The target is an acylphosphatase from a Saprospiraceae bacterium, a small enzyme of a family that hydrolyzes acyl phosphates. Its site is a patch of loops flanked by a helix and strands, where an 88-residue minibinder rests its first and third helices.

Target sequence: MKLKGCYWKIRGKVQGVWYRASAKQEADRLGLRGHVNNEPDGSVCISVYGNAEDIKKFKVWCWNGPLNAMVESIEEEELPFIVLSDFAIHK

Starting binder sequence: SEEERARRQMNKYKREIREMKSFIKKQAKEIKRLGATYLIPQLREAKKILKEAKAARKRGNLEETKELLYALGDLLDTIMEALMEAAQ

Predicted complex (target, then binder):
């Protein structure tokens, strides 16, 4: 089982549409750790850590998001794996 | 088919309604924990919109369901931002 980390910058109509809370719910369901926050430029950023296969599933969810989100792009960077206790919503 | 697409959309709304209901319960607990009673009217409005969205979905009104869930999502984000400020 391969453990990894990913950073995603998610652009589109993604703030004010319940994206952060729904992302946490999905990450928790998948057993993933990390955090999600809004950025001043209107994007949502996620750092996520866990099983590589589950991160792939989570990325598919992130492209869809909650029904009123409109995701236009996701920029990805690889991160080294770290151990965290939860997936947290940050401001 | 058009009927099949509508059915899939209604199932997605049902799932999202369930998730939003769970989130509202968590916000209610946080309001109590932080003593943020000034947010109770907004939480009550969120519960009302949720009930209306459930009813619209049962009637098969896709557009009304979508509009209500959009309004609900925006309100839930607003309550969440206020709770995070109250927690500082």

On the target, the loop of Gly16, Val17 and Trp18 offers backbone groups and a large aromatic ring. A second loop presents Pro66, Leu67 and Asn68, while Lys13, Arg20 and Lys91 supply positive charge. None of these binders has been made or assayed, so every structure and every effect on binding is a prediction. Each variant is built on, and compared with, the best design so far, called the parent.

## Positions 16 and 84

The binder's Glu16, in helix 1, lies against the target's Pro66 and Leu67 and hydrogen-bonds to the Leu67 backbone. Its Met84, in helix 3, rests on the target's Lys91. What follows from Glu16→Asp + Met84→Tyr?

The variant is expected to be a much weaker binder, and it cannot be placed reliably on the target. Aspartate may fall short of the loop, or the rigid tyrosine may fit poorly where methionine can bend.

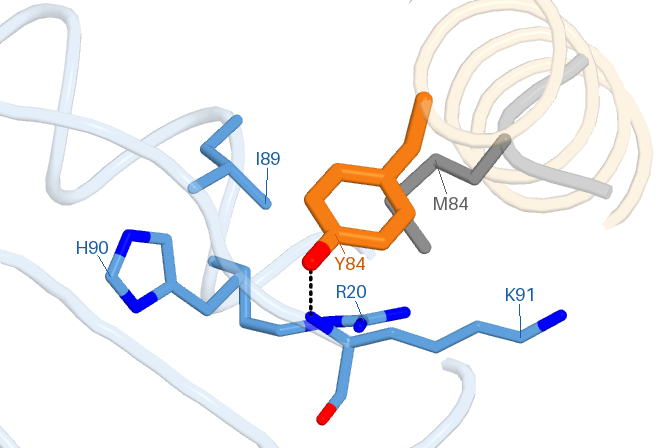
Met84→Tyr is shown with the old side chain in gray, the new one in orange, and the target's Arg20, Ile89, His90 and Lys91 in blue. Throughout, dashed lines are the polar contacts of just the one model drawn; only those that persist from model to model count as bonds in the text.

## Positions 77 and 85

In helix 3, Asp77 hydrogen-bonds to the target's backbone at Gly16, Val17 and Trp18, and Glu85 forms a salt bridge with the target's Lys91. How does Asp77→Asn + Glu85→Gly fare?

It is predicted to be severely damaging, with no dependable binding geometry. A carboxylate can accept hydrogen bonds from several backbone NH groups, which asparagine probably does less well. Glycine also removes a charge and may loosen the helix.

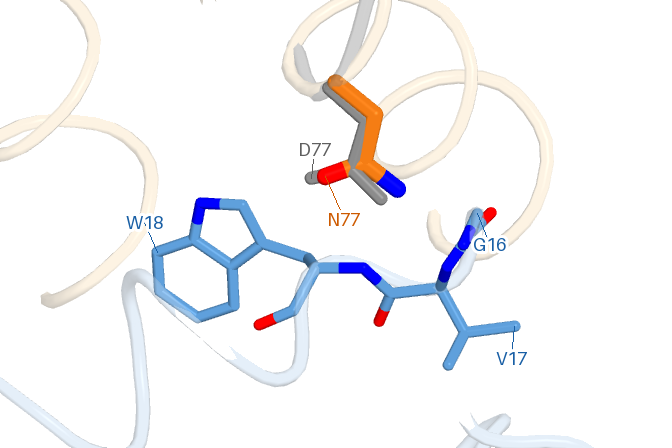
Asp77→Asn, overlaid on the parent's pose, appears beside the target's Gly16, Val17 and Trp18.

## Positions 23 and 85

What about Phe23→Met + Glu85→Gln, which replaces a helix 1 ring touching the target's Trp18 and Ala21, along with the acid paired with its Lys91?

These mutations are expected to hurt badly, and the binder's placement becomes uncertain. Methionine is hydrophobic but has no flat face, and glutamine keeps glutamate's size without its charge. Either difference could be responsible.

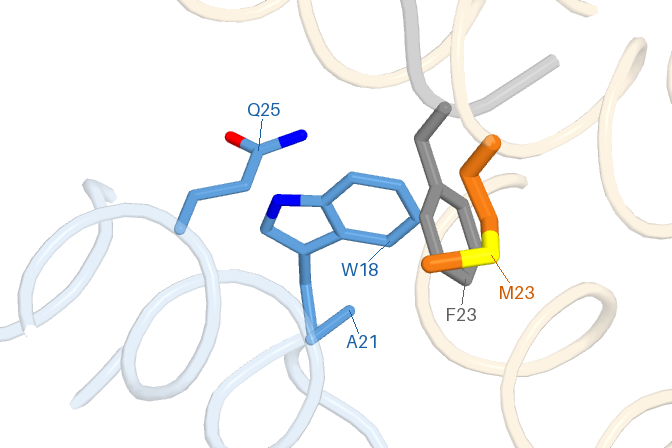
Phe23→Met is drawn with the target's Trp18, Ala21 and Gln25.

## Positions 66 and 81

On helix 3, Lys66 only grazes the target's Asn68, whereas Glu81 makes a salt bridge with the target's Arg20. What should we expect of Lys66→His + Glu81→Met?

A far weaker binder is expected, and no clear complex emerges. Methionine cannot balance the arginine's charge, a plausible cause, although the histidine may contribute.

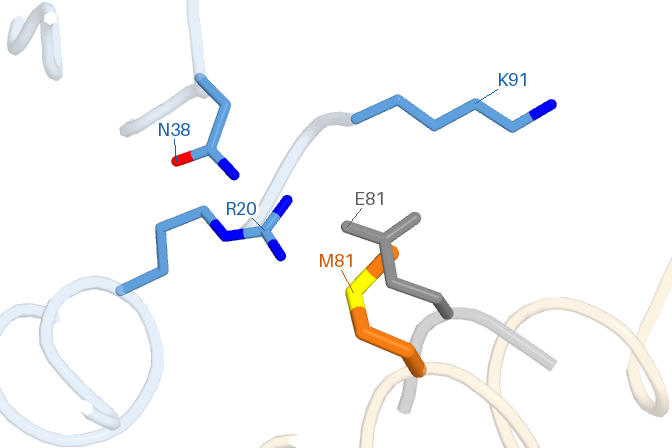
Glu81→Met appears among the target's Arg20, Asn38 and Lys91.

## Positions 23 and 84

The binder's Phe23 meets the target's Trp18 and Ala21, and its Met84 meets Lys91. Where does Phe23→Leu + Met84→Ala leave the design?

The pair is predicted to be highly damaging and yields no trustworthy pose. Both replacements are nonpolar but smaller, which suggests that hydrophobicity alone is not enough at one or both positions.

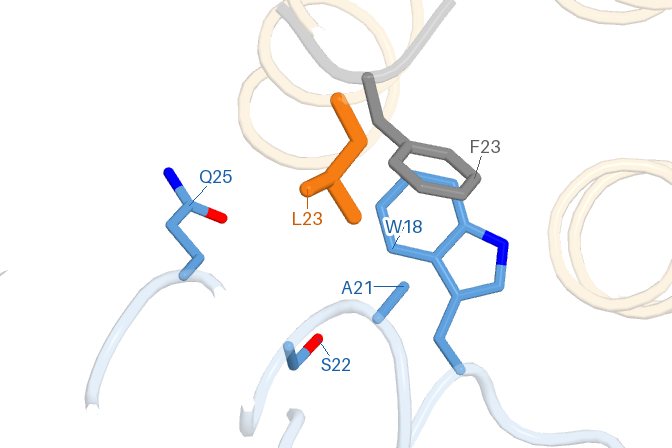
Phe23→Leu is shown near the target's Trp18, Ala21, Ser22 and Gln25.

## Positions 77 and 85 again

Suppose we take Asp77, which holds the target's backbone from Gly16 to Trp18, and Glu85, the partner of its Lys91. What does Asp77→Ala + Glu85→Tyr do?

It is expected to hurt greatly, leaving the binding mode unresolved. Alanine's side chain cannot hydrogen-bond and tyrosine is uncharged, so two polar anchors probably go at once.

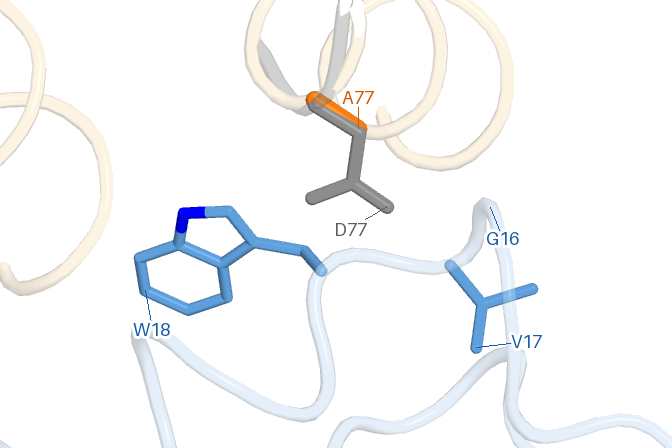
Asp77→Ala is superimposed on the parent's pose by the target's Gly16, Val17 and Trp18.

## Positions 69 and 81

Leu69 in helix 3 brushes the target's Asn68, and Glu81 pairs with the target's Arg20. How is Leu69→Ile + Glu81→Lys received?

This variant is expected to be a much weaker binder, with no convincing fit. Lysine brings positive charge toward Arg20 and Lys91, so repulsion is a likely reason. The branched isoleucine may also suit the helix less well.

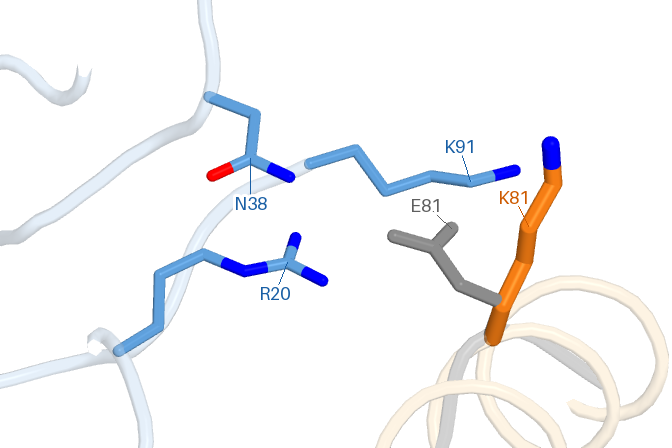
Glu81→Lys, laid onto the parent's pose, is seen with the target's Arg20, Asn38 and Lys91.

## Positions 76 and 81

What happens with Leu76→Ala + Glu81→Ser, given that these helix 3 residues contact the target's Trp18 and Arg20, respectively?

The combination is predicted to be very damaging, and no reliable pose is found. Alanine presumably covers less of the tryptophan, while serine lacks the charge to pair with the arginine. Their shares cannot be separated.

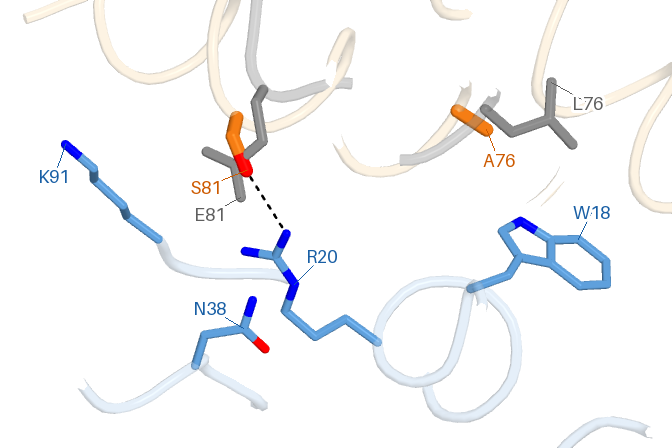
Leu76→Ala + Glu81→Ser is drawn with the target's Trp18, Arg20, Asn38 and Lys91.

## Positions 74 and 77

Asp74 in helix 3 scarcely reaches the target's Gly16, while Asp77 hydrogen-bonds along that same loop. What comes of Asp74→Ala + Asp77→Val?

The change is expected to hurt severely, and the complex is poorly defined. Valine would leave the loop's backbone without its polar partner. Every replacement of Asp77 so far fits that reading, though each comes with a second mutation.

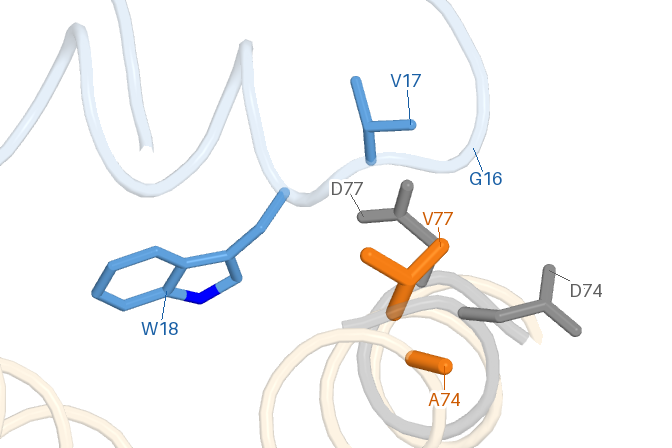
Asp74→Ala + Asp77→Val appears beside the target's Gly16, Val17 and Trp18.

## Positions 66 and 70

Tyr70 in helix 3 hydrogen-bonds to the target's Lys13 and leans on both Lys13 and Asn68. The binder's Lys66 lightly touches Asn68. How does Lys66→Glu + Tyr70→Glu compare?

It is expected to be a weaker binder, and its position on the target is uncertain. An acid near Lys13 might seem attractive, but two new carboxylates a turn apart may repel each other or be costly to bury.

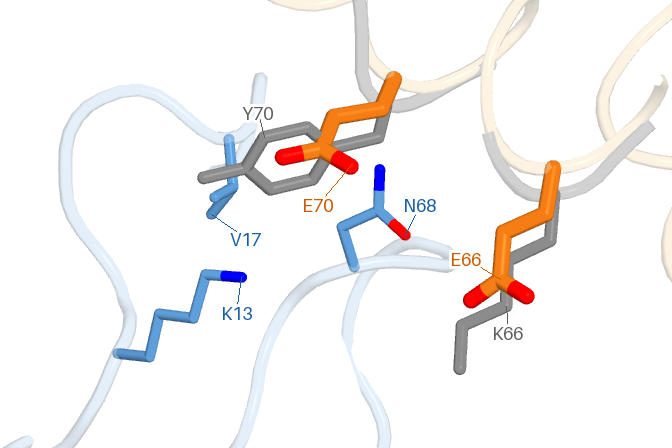
Lys66→Glu + Tyr70→Glu is shown with the target's Lys13, Val17 and Asn68.

## Positions 57 and 85

Arg57 in helix 2 has no lasting contact with the target, and Glu85 pairs with the target's Lys91. What does Arg57→Tyr + Glu85→Asp bring?

The variant is expected to be a much stronger binder and becomes the parent. Asp85 keeps the salt bridge, and Tyr57 makes no steady contact. Elsewhere, the binder's Glu16 now touches Trp18, its Glu19 touches Gln25, and its Lys66 makes a backbone hydrogen bond to Asn68, while its Asp77 stops packing against Gly16. The shorter acid may let the helices settle differently, but the tyrosine could also act through the binder's fold.

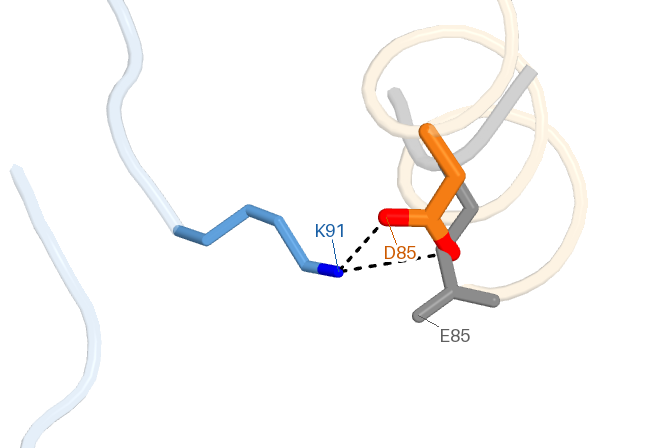
Glu85→Asp is drawn next to the target's Lys91.

## Positions 76 and 84

In this parent, Leu76 still lies against the target's Trp18, and Met84 against its Lys91. What is the effect of Leu76→Ala + Met84→Glu?

It is predicted to be strongly damaging, with no well-defined complex. Any attraction between the new glutamate and Lys91 seems too small to repay the nonpolar surface lost at the two positions.

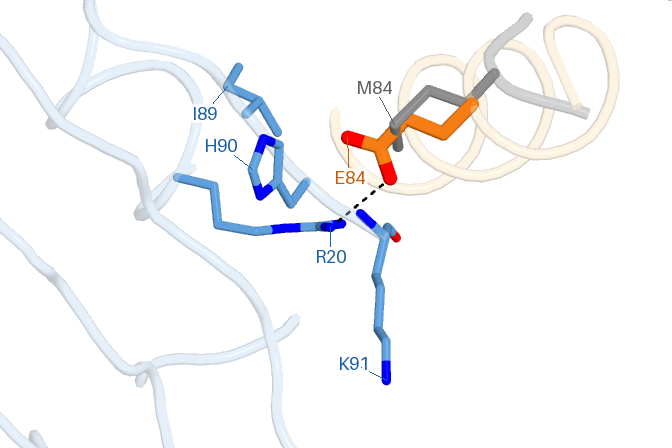
Met84→Glu appears with the target's Arg20, Ile89, His90 and Lys91.

## Positions 16 and 66

The binder's Glu16 touches the target's Trp18, Pro66 and Leu67 and bonds to the Leu67 backbone. Its Lys66 rests on Asn68 and makes a backbone hydrogen bond there. What of Glu16→Thr + Lys66→Thr?

The pair is expected to hurt. Thr16 only skims Leu67, Thr66 hardly meets Asn68, and both hydrogen bonds disappear. The short, branched threonines probably cannot hold this target loop as closely.

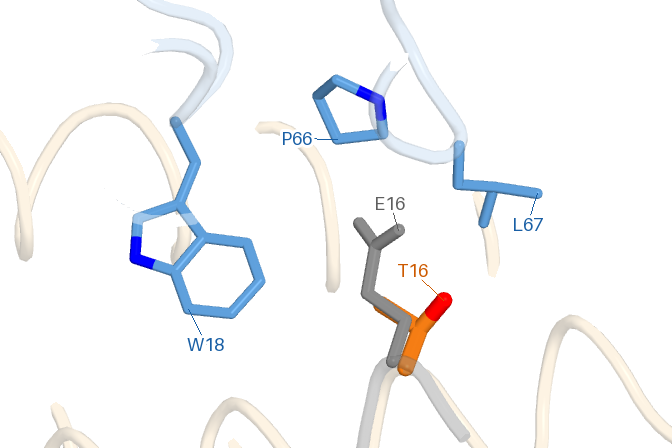
Glu16→Thr is shown by the target's Trp18, Pro66 and Leu67.

## Positions 16 and 77

Both of these binder acids hydrogen-bond to target backbone, Glu16 at Leu67 and Asp77 now at Val17 and Trp18. How does Glu16→Arg + Asp77→Asn turn out?

A much weaker binder is expected, and it has no credible placement. Arginine's side chain donates hydrogen bonds where glutamate accepts them, and asparagine is a poorer acceptor than aspartate, so the hold on both loops may suffer.

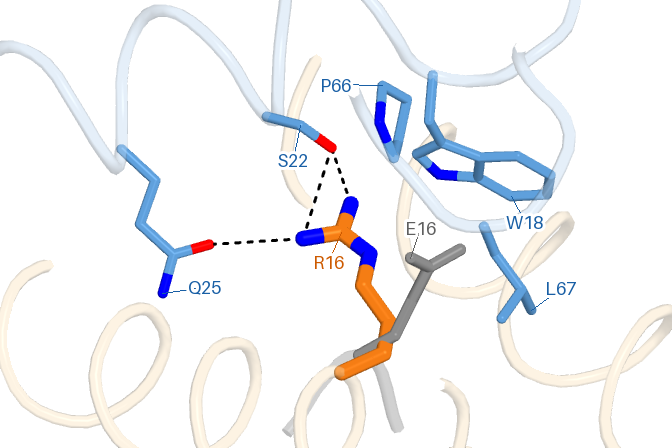
Glu16→Arg is drawn among the target's Trp18, Ser22, Gln25, Pro66 and Leu67.

## Positions 16 and 23

On helix 1, Glu16 spans the target's Trp18, Pro66 and Leu67, and Phe23 covers its Trp18 and Ala21. What if one ring is added and another removed, as in Glu16→Tyr + Phe23→Ala?

The exchange is predicted to be very damaging. Tyr16 keeps Pro66, Leu67 and the backbone hydrogen bond but loses Trp18, and Ala23 touches only Trp18. The binder's Glu19 also leaves Trp18 and its Lys66 leaves Asn68, although its Tyr70 gains a hydrogen bond to Asn68. Thinner packing around the tryptophan is a likely cause.

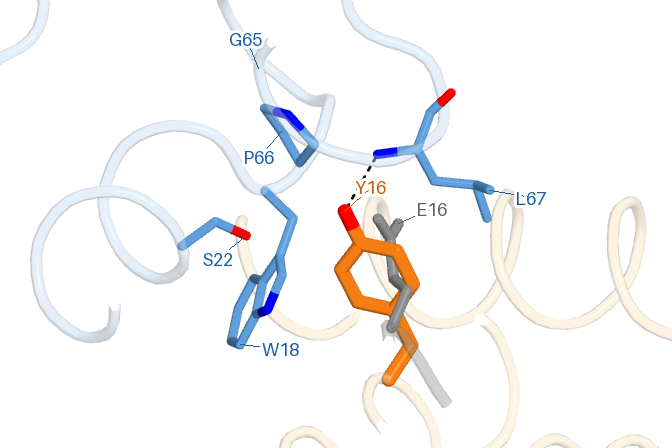
Glu16→Tyr appears with the target's Trp18, Ser22, Gly65, Pro66 and Leu67.

## Positions 4 and 81

Glu4 in helix 1 makes no steady target contact, while Glu81 now forms salt bridges with the target's Arg20 and Lys91. What follows from Glu4→Ala + Glu81→Asp?

This is predicted to be advantageous, and both mutations pass into the new parent. Asp81 keeps the bridge to Arg20 and still touches Lys91, though without that second bridge. Ala4 stays off the interface. The contacts do not explain the gain, which might come from a less flexible acid or from alanine's preference for helices.

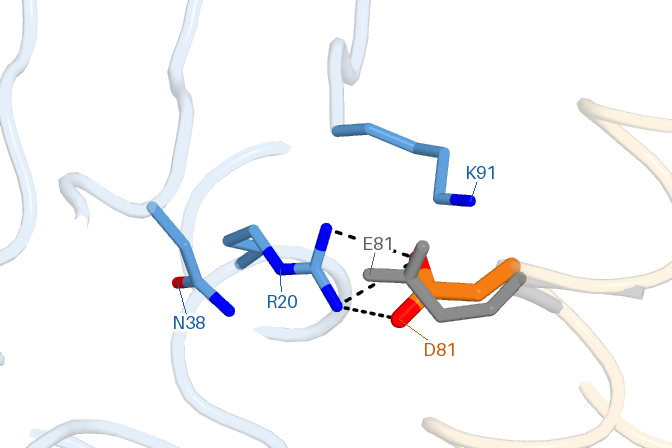
Glu81→Asp is shown beside the target's Arg20, Asn38 and Lys91.

## Positions 66 and 73

Gly73 in helix 3 sits just within reach of the target's Gly16 and Trp18, and Lys66 lies against its Asn68. How does the design respond to Lys66→Ile + Gly73→Val?

The mutations are expected to hurt a great deal, leaving no secure pose. Glycine may let the helix approach the loop where valine would collide with it, although isoleucine could also disturb the Asn68 contact.

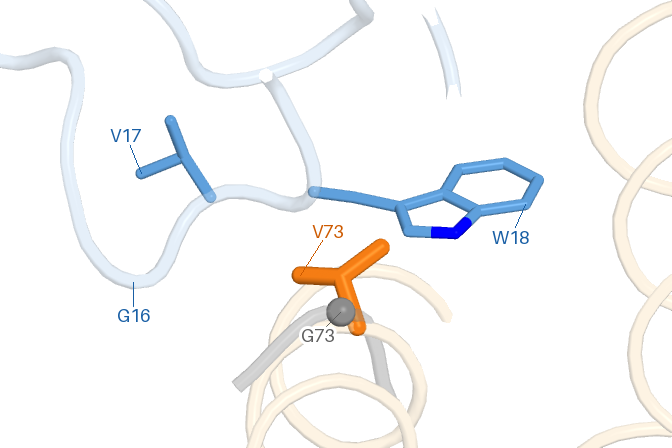
Gly73→Val is drawn with the target's Gly16, Val17 and Trp18.

## Positions 12 and 70

Lys12 in helix 1 rests on the target's Leu67, and Tyr70 now lies across the target's Lys13, Val17 and Asn68. What would you expect from Lys12→Arg + Tyr70→Gly?

It is predicted to be tolerated, with binding about unchanged, and the parent is kept. Arg12 retains Leu67 and adds a hydrogen bond to the target's Gly65 backbone, while Gly70 merely grazes Asn68. The new bond may offset the lost ring, or neither may matter much.

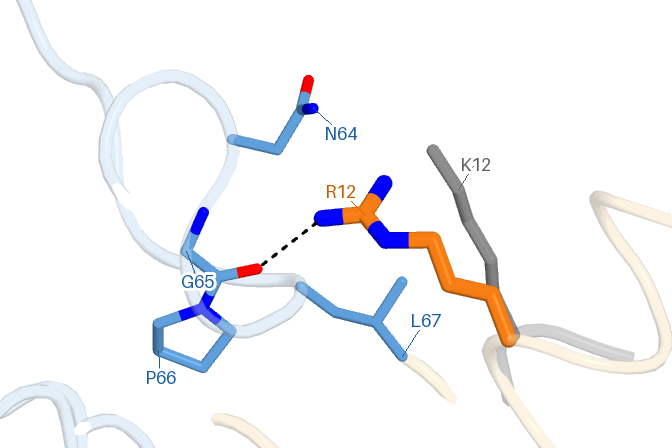
Lys12→Arg appears near the target's Asn64, Gly65, Pro66 and Leu67.

## What this target wants

The best design carries Glu4→Ala + Arg57→Tyr + Glu81→Asp + Glu85→Asp and is expected to be a much stronger binder than the start, with a confidently modelled interface.

Its sequence: SEEARARRQMNKYKREIREMKSFIKKQAKEIKRLGATYLIPQLREAKKILKEAKAAYKRGNLEETKELLYALGDLLDTIMDALMDAAQ

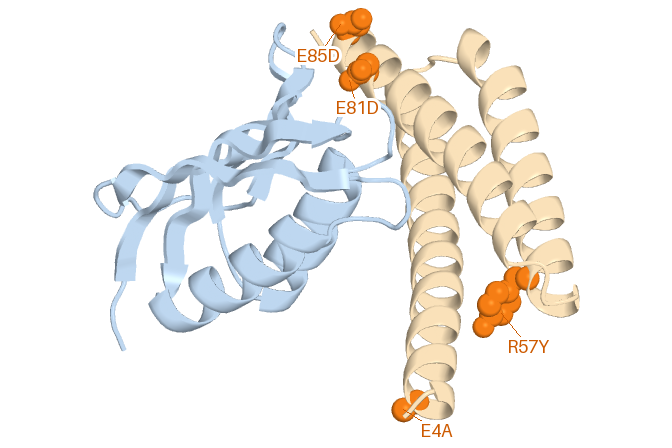
The whole final complex shows the target in pale blue, the binder in pale orange, and side chains that differ from the start as orange spheres.

Because the mutations come in pairs, lessons about single positions are inferences. The predictions favor enclosing the target's Trp18 with sizeable nonpolar side chains, here the binder's Met20, Phe23 and Leu76, helped by Glu16 and Glu19. They also favor acids that reach target backbone: Asp77 for the loop from Gly16 to Trp18, and the longer Glu16 for Leu67. The binder's Lys12 and Tyr13 cover that leucine, and its Lys66 holds the neighboring Asn68.

Opposite the target's Arg20 and Lys91, the predictions favor negative charge at binder positions 81 and 85, with aspartate at both in the best design, beside the flexible, nonpolar Met80 and Met84. The ring at position 70 seems dispensable, at least alongside Arg12. The predictions argue against neutralizing or reversing the anchoring acids, trimming the side chains around the target's Trp18, and probably adding bulk at the binder's Gly73.